Client: Which surface of the target does this nanobody cover?

Consultant: A mostly helical face of an HPt domain-containing protein from Nitrospina, with a short strand at its edge. The structures and changes in binding discussed here are predictions rather than measurements.

Client: Here is the target sequence: MNQPNPSPEKIPVLIPKELSPLIPGYLDDRRQDVERMRAFLEQNDFATLKNLAHMIKGSGASYGFEELSYLGEVLETAADNEPEKIKPTLERMVRYLDNVEIEYV

And the starting nanobody: QVQLVESGGGLVQPGGSLRLSCAASGFTLSYYLMSWVRQAPGEGFEWVSSIALNGRTVDGDSAKGRFTTSRDDAKNTLYLQMSNLQPEDTGVYYCATGPFVGEKNENSSWGQGTQVTVSS

Computed backbone of the complex, before any changes:
């Protein structure tokens, strides 16, 4: 049976329990990065925004947060070509961060 | 392309020390959760340690108190400093991207491994 993605209010993520000490800090840093990117967008500092998006793209999946890597890629591309996509994508990233529900396994 | 190359293994007597290196190319190593994993002869893989983007480490039971994981971002290289080695530490040591959960992760890149042999 094919299930759709979880609802936007609950996004389950399975992470090895041995990594649990690392996860709160990782997520807190990503929340700060969203706020930094909002500021860079207001300043039209697309180069700095792109670099931060590139880091999020590279790191998300390695922690089990596949959606973060996807959103990072969208932001990285948008910084070059589609600045109108940046703000909606940042909103989606905030909703993801607010709604992830981690199960340590 | 993405590559991880381990080195620094060898033959050492019990109580000895080794420093393993993992040179990364094709990506920025400090952007990833990185792990050391080992495999003793005839056995499955055992997680040794992981290092996060911010440099914080978590160690498996076999590593606590004896092994230190670190990273040199300028050289794009991961290290495992091993001390007080015992015969039970004999095996092939790998570095890999991402967490290790006892089997291959779809998003993991692995090196070829470096042999550590602890023998009298």
């Amino acid at each position: 049976m094919n299930q759709p993605n979880p609802s936007p209010e609950k996004i389950p993520v399975l992470i090895p329990k041995e990594l649990s000490p690392l996860i709160p800090g990782y997520l807190d840093d990503r929340r700060q990065d969203v706020e930094r990117m909002r500021a860079f967008l207001e300043q039209n500092d697309f180069a700095t925004l792109k670099n931060l998006a590139h880091m999020i793209k590279g790191s998300g999946a390695s922690y089990g947060f596949e959606e973060l890597s996807y959103l990072g890629e969208v932001l990285e591309t948008a910084a070059d070509n589609e600045p109108e996509k940046i703000k909606p994508t940042l909103e989606r990233m905030v909703r993801y961060l607010d709604n992830v529900e981690i199960e340590y396994v | 392309q993405v590559q991880l190359v381990e080195s620094g293994g060898g033959l050492v007597q019990p109580g000895g020390s080794l420093r393993l290196s993992c040179a990364a190319s094709g990506f920025t190593l400090s952007y990833y959760l990185m792990s050391w994993v080992r495999q003793a002869p005839g056995e499955g893989f055992e997680w040794v340690s992981s290092i996060a983007l911010n440099g914080r480490t978590v160690d498996g039971d076999s590593a606590k108190g004896r092994f230190t994981t670190s990273r040199d971002d300028a050289k794009n290289t991961l290290y495992l400093q091993m001390s007080n080695l015992q015969p039970e530490d004999t095996g092939v040591y790998y570095c890999a991207t991402g967490p290790f959960v006892g089997e291959k992760n779809e998003n993991s890149s692995w090196g070829q491994g470096t042999q550590v042999t602890v023998s009298s």

With each chain numbered sequentially, what sits where?

Consultant: The binder's CDR1 lies against target His54, Met55, Gly58, Ser62 and Tyr63. CDR2 covers target Pro21, Leu22, Ser59 and Tyr63, while CDR3 reaches target Pro16 and Leu19.

Client: The first round changes the binder with Ala52→Leu and Pro99→Trp. What happens?

Consultant: The pair is predicted to weaken binding. Ala52 in CDR2 rests on target Leu22 and Tyr63, and Pro99 in CDR3 on target Pro16 and Leu19. Both replacements may be too bulky, but the variant has no reliable placement to inspect.

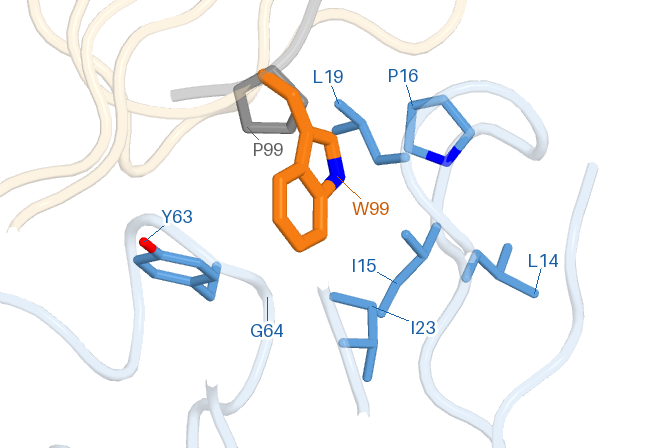
Pro99→Trp near target Pro16, Leu19 and Tyr63, with the old side chain gray, the new one orange and target residues blue. Each close-up shows one of several predicted models, with close polar atoms joined by dashes; a bond that most other predictions lack is treated as absent in the text.

Client: What about Gly98→Glu and Val101→Asp in CDR3?

Consultant: They are predicted to be harmful. The originals only graze target Ser62 and Pro16, respectively. Neither offers a positive charge to pair with an acid, though the new contacts are uncertain.

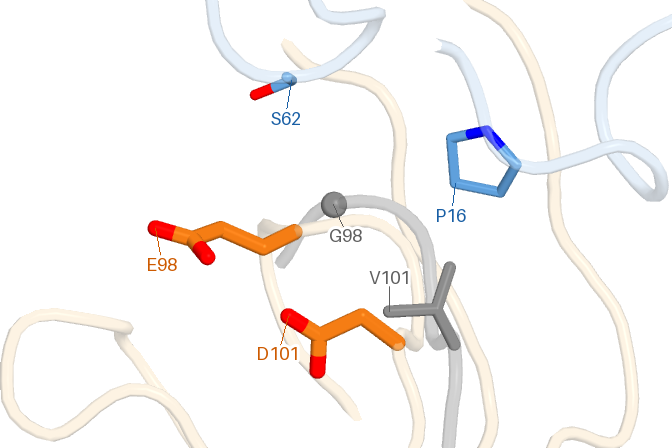
Gly98→Glu and Val101→Asp with target Pro16 and Ser62.

Client: And Tyr31→Leu with Ala52→Arg?

Consultant: This is expected to be a much weaker binder, with no dependable pose. Tyr31 in CDR1 lies against target His54 and Met55. Arginine at 52 would bring a long, charged side chain to the nonpolar target Leu22, a plausible mismatch.

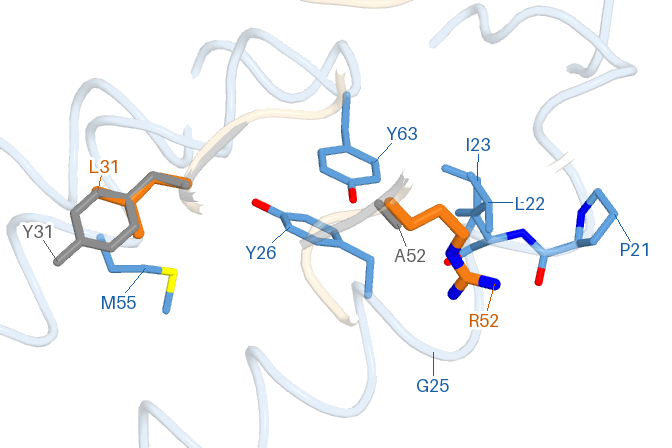
Tyr31→Leu and Ala52→Arg laid onto the earlier design's pose, near target Leu22, Met55 and Tyr63.

Client: How do Tyr31→Asn and Val58→Ala fare?

Consultant: Binding is predicted to weaken. Both shorten a contacting side chain: Tyr31 at target His54 and Met55, and CDR2's Val58 at target Pro21 and Leu22. With the variant's position unresolved, neither can be singled out.

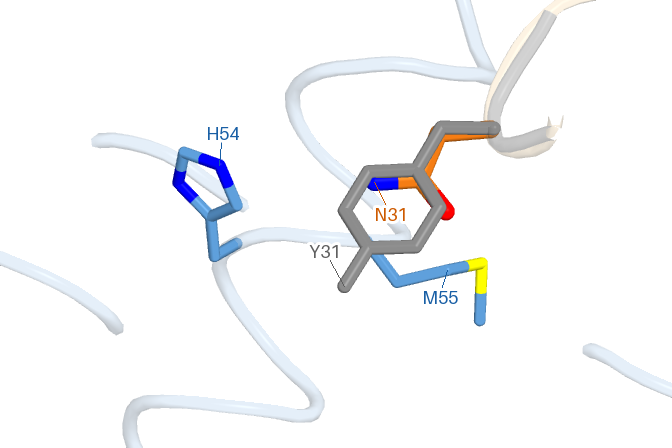
Tyr31→Asn beside target His54 and Met55.

Client: Suppose Tyr31→Asp and Val58→Ala come with Glu106→Pro?

Consultant: That combination is predicted to be harmful. The same two contacting residues shrink, while Glu106 in CDR3 has no stable target contact to lose. No trustworthy complex emerges to explain the result.

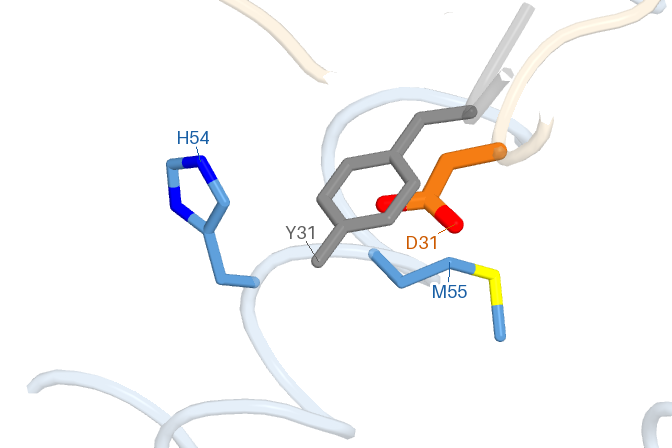
Tyr31→Asp beside target His54 and Met55.

Client: What do Leu33→Gly and Gly98→Tyr do?

Consultant: They are predicted to weaken binding greatly. Leu33 in CDR1 nestles against target Leu19, Ser62 and Tyr63, with a backbone hydrogen bond to Ser62. Glycine removes that nonpolar side chain, and tyrosine adds bulk near Ser62. Either could matter, since the new arrangement is unclear.

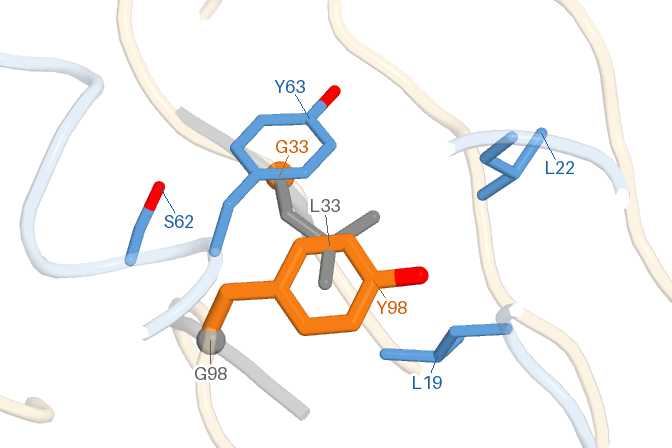
Leu33→Gly and Gly98→Tyr laid onto the earlier design's pose, near target Leu19, Ser62 and Tyr63.

Client: How about Tyr31→Asp, Pro99→Ile and Asn105→Asp?

Consultant: This is expected to be a much stronger binder, and it becomes the working design. Ile99 keeps proline's contacts with target Pro16 and Leu19, adds Ile15 and Tyr63, and forms a backbone-to-backbone hydrogen bond with target Ser62. Unlike proline, isoleucine has a backbone NH to donate, and its branched side chain suits this nonpolar patch.

Asp31 retains target Met55 but loses His54, and Asp105 in CDR3 makes no lasting contact. Binder Val58 now touches target Leu19, which binder Leu33 gives up. Ile99 is the likeliest contributor, though it is not tested alone.

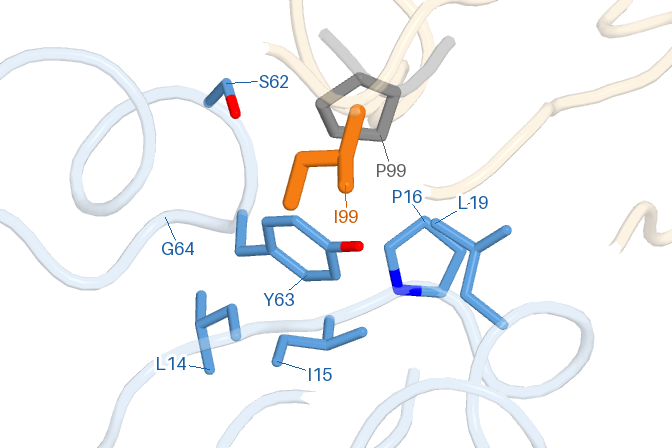
Pro99→Ile among target Ile15, Pro16, Leu19, Ser62 and Tyr63.

Client: From that design, what follows from Asp31→Ser, Tyr32→Val and Val58→Ile?

Consultant: A large loss of binding is predicted. Ser31 leaves target Met55 and only brushes Gly58 and Ser59. Val32 keeps target Ser62 but loses the tyrosine's contact with Gly58, and binder Leu53 loses target Tyr26. Ile58 adds target Glu18 to Leu19 and Leu22, but that apparently cannot offset a looser CDR1.

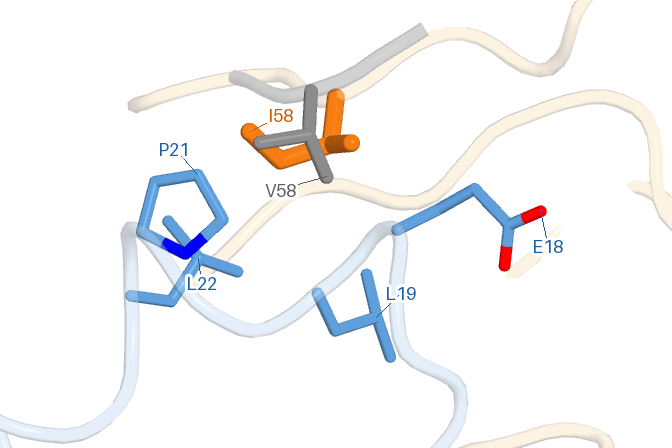
Val58→Ile with target Glu18, Leu19, Pro21 and Leu22.

Client: And Asp31→Glu, Val58→Ile and Asn107→Gly?

Consultant: These are predicted to be very harmful. Glu31 keeps the charge but loses target Met55, merely skimming His54, Gly58 and Ser59. Ile58 again reaches target Glu18, and Gly107 in CDR3 drops a faint contact with target Glu66. This round and the previous one both replace Asp31 and enlarge residue 58, so either change could be costly.

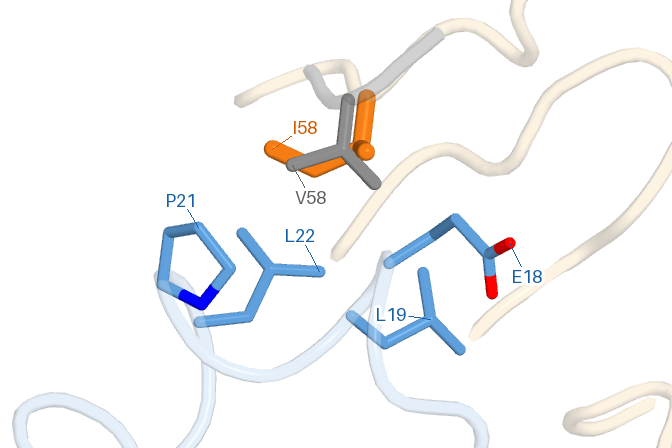
Val58→Ile beside target Glu18, Leu19 and Leu22.

Client: What of Leu33→Gly, Val58→Ala and Phe100→Glu?

Consultant: The variant is expected to bind much more weakly and cannot be placed with confidence. Phe100 in CDR3 hardly meets target Pro16, and Val58 lies on target Leu19 and Leu22. Stripping Leu33 away from target Ser62 and Tyr63 is a suspect, as it recurs from another large decline.

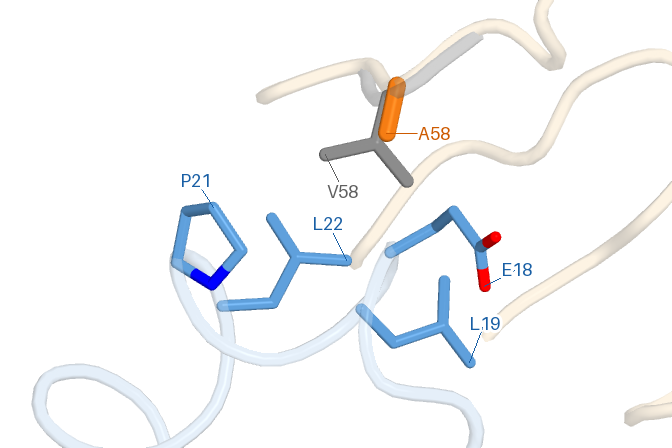
Val58→Ala laid onto the earlier design's pose, near target Leu19 and Leu22.

Client: Does anything change with Ala52→Ser, Val58→Leu and Ile99→Met?

Consultant: Predicted binding falls sharply. Serine puts a hydroxyl by target Leu22, leucine reshapes the contact with target Leu19 and Leu22, and methionine replaces a branched side chain with a flexible one at target Pro16 and Tyr63. Nonpolar character alone may not suffice, but the pose is too uncertain to say.

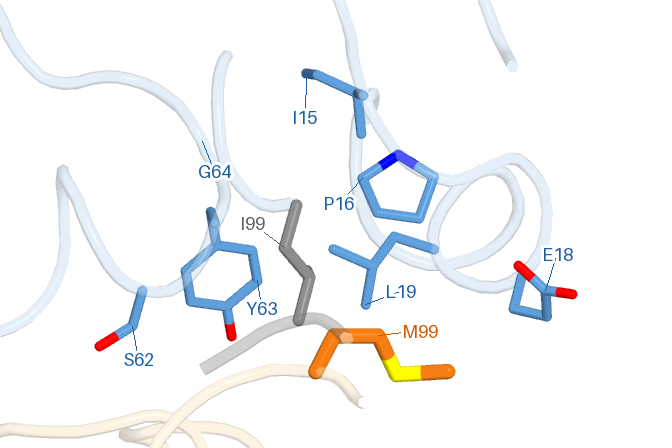
Ile99→Met near target Ile15, Pro16, Leu19 and Tyr63.

Client: What about Leu33→Met, Ser50→Asn and Val58→Arg?

Consultant: They are predicted to be very harmful, leaving no credible docking. Methionine changes the shape facing target Ser62 and Tyr63. Ser50 in CDR2 just grazes target Leu19, and both Asn50 and Arg58 would bring larger polar groups to that leucine, which may suit them poorly.

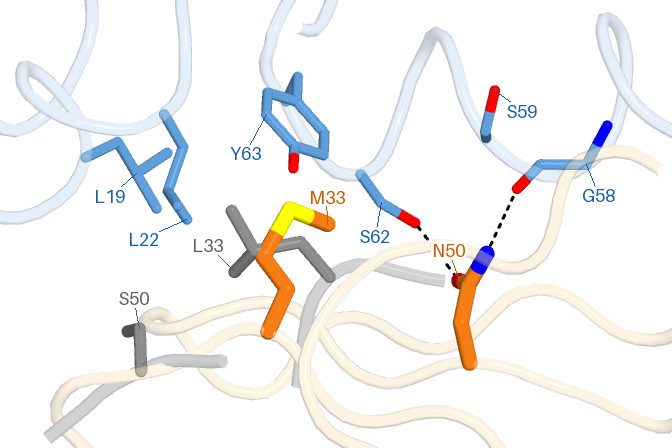
Leu33→Met and Ser50→Asn near target Leu19, Ser62 and Tyr63.

Client: And Leu33→Glu with Arg56→Tyr?

Consultant: A much weaker binder is expected. Arg56 in CDR2 hydrogen-bonds to the backbone of target Pro21 and lies along Pro21 and Leu22. Tyrosine may not reproduce that reach, and Glu33 risks burying a charge against target Tyr63. The new geometry is unresolved.

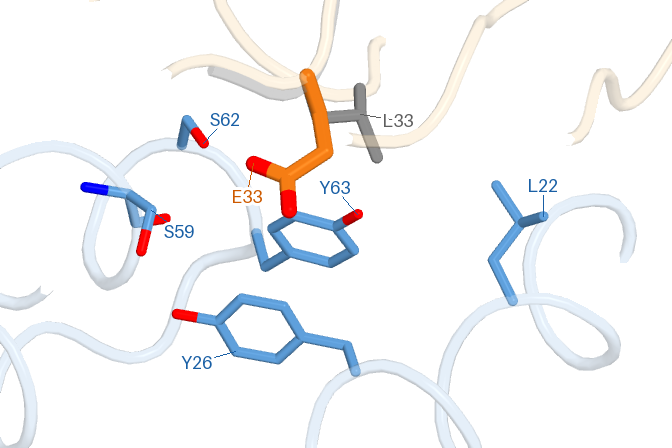
Leu33→Glu laid onto the earlier design's pose, near target Ser62 and Tyr63.

Client: How do Leu33→Ile and Arg56→Lys compare?

Consultant: They too are predicted to weaken binding greatly, with no reliable pose. Isoleucine branches closer to the backbone than leucine, and lysine lacks arginine's broad hydrogen-bonding head. The fit at target Tyr63 or Pro21 may therefore depend on precise shape.

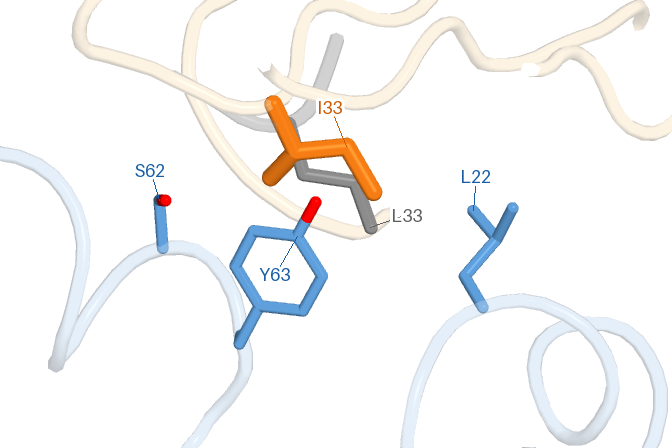
Leu33→Ile with target Leu22, Ser62 and Tyr63.

Client: What happens with Asn54→Asp and Val58→Ala?

Consultant: The pair is predicted to strengthen binding and joins the working design. Residue 54 in CDR2 has no steady contact before or after. Ala58 keeps target Leu19 but loses Leu22, and binder Arg56 stops packing on target Pro21. These contacts do not explain the gain. Val58→Ala also appears in three unfavorable rounds, so its value may depend on the accompanying substitutions.

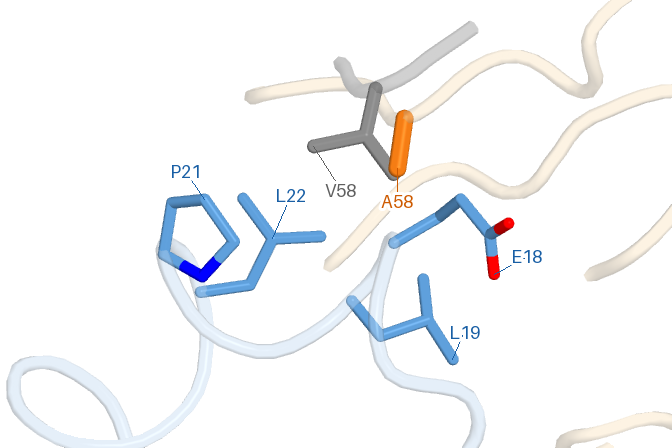
Val58→Ala with target Glu18, Leu19, Pro21 and Leu22.

Client: On that background, what about Tyr32→Lys, Leu53→Ile and Phe100→Arg?

Consultant: They are predicted to be harmless but bring no clear gain, so the working design stays. Lys32 keeps target Ser62 and trades packing on Gly58 for a hydrogen bond to its backbone. Ile53 preserves leucine's contacts with target Tyr26, Ser59 and Tyr63, including the backbone hydrogen bond to Tyr63. Arg100 loses a slight touch on target Pro16. Binder Val101 also leaves Pro16, and binder Arg56 leaves target Leu22, so gains and losses may cancel.

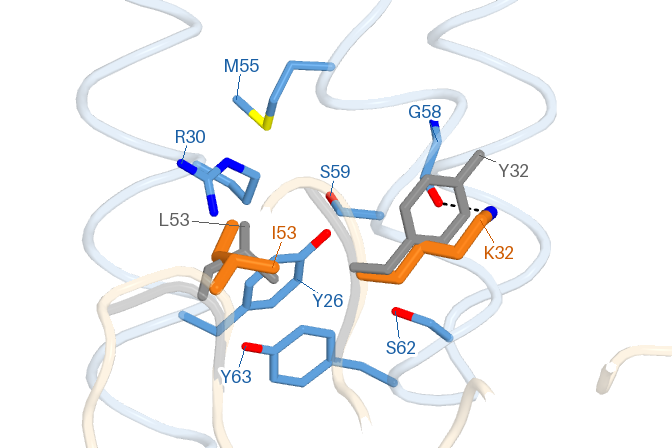
Leu53→Ile and Tyr32→Lys near target Tyr26, Gly58, Ser62 and Tyr63.

Client: And Leu33→Ile with Ala52→Gly?

Consultant: This is expected to be a far weaker binder, without a settled pose. Glycine removes the methyl group resting on target Leu22, while isoleucine again alters the shape against target Ser62 and Tyr63. Either could disturb a close fit.

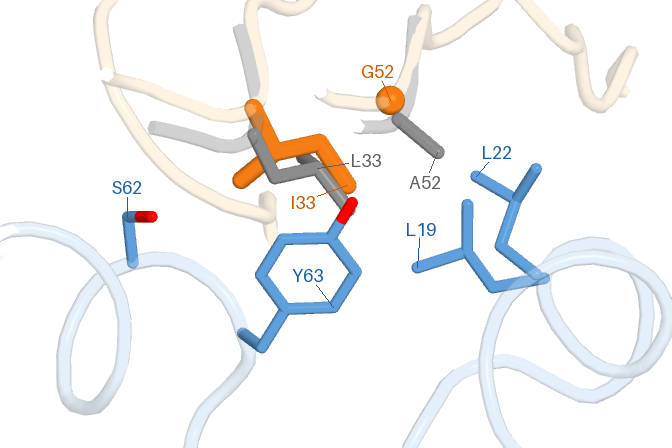
Leu33→Ile and Ala52→Gly near target Leu22, Ser62 and Tyr63.

Client: What do Gly55→Arg and Glu106→Pro do?

Consultant: They are predicted to be helpful and are carried forward. Neither position, in CDR2 and CDR3 respectively, holds a steady target contact before or after. Loop shape or overall charge might be involved, but the contacts offer no explanation.

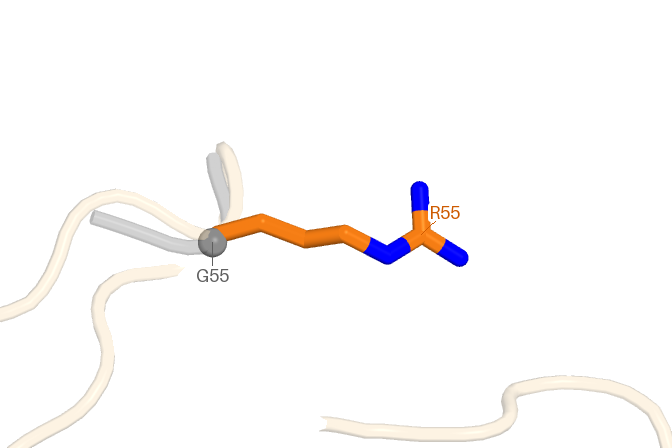
Gly55→Arg, with no target residue close enough to be drawn.

Client: Which design comes out best overall?

Consultant: That last one, expected to be a much stronger binder than the start, with a confidently modelled interface. It carries Tyr31→Asp, Asn54→Asp, Gly55→Arg, Val58→Ala, Pro99→Ile, Asn105→Asp and Glu106→Pro.

Its sequence is: QVQLVESGGGLVQPGGSLRLSCAASGFTLSDYLMSWVRQAPGEGFEWVSSIALDRRTADGDSAKGRFTTSRDDAKNTLYLQMSNLQPEDTGVYYCATGIFVGEKDPNSSWGQGTQVTVSS

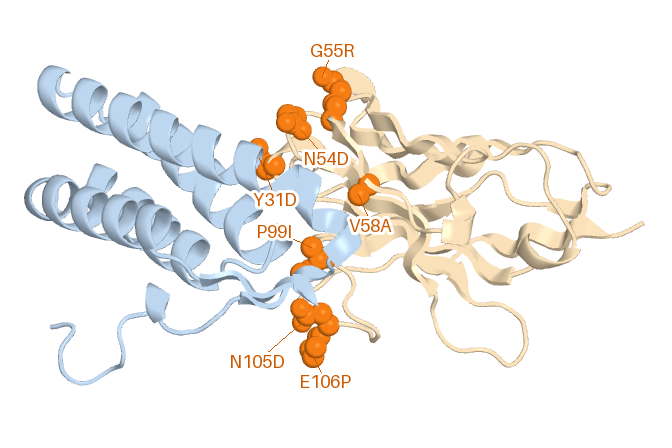
The whole final complex, with the target pale blue, the binder pale orange and side chains that differ from the start as orange spheres.

Client: So what does this target want from a binder?

Consultant: The predictions favor closely fitted nonpolar side chains supported by backbone hydrogen bonds. Binder Ile99 covers target Pro16, Leu19 and Tyr63 and bonds to Ser62. Binder Leu33 meets target Ser62 and Tyr63, while leucine or isoleucine at 53 serves target Tyr26, Ser59 and Tyr63. Small alanines at 52 and 58 suit target Leu22, which Ala58 touches again in the final model, and framework Trp47 covers target Glu18 and Leu19.

At the edges, they favor binder Asp31 against target Met55, with a backbone bond to target Ser59, and binder Arg56 bonding to the backbone of target Pro21. Binder position 32 accepts tyrosine or lysine. Binder Asp54 ends up near the like-charged target Asp29, so that acid is no model of a good pairing.

The predictions argue against replacing Leu33, Ala52 or Arg56, enlarging residue 58, or putting tryptophan or methionine at 99. Every such variant is predicted to bind more weakly, although each carries other substitutions that may share the responsibility.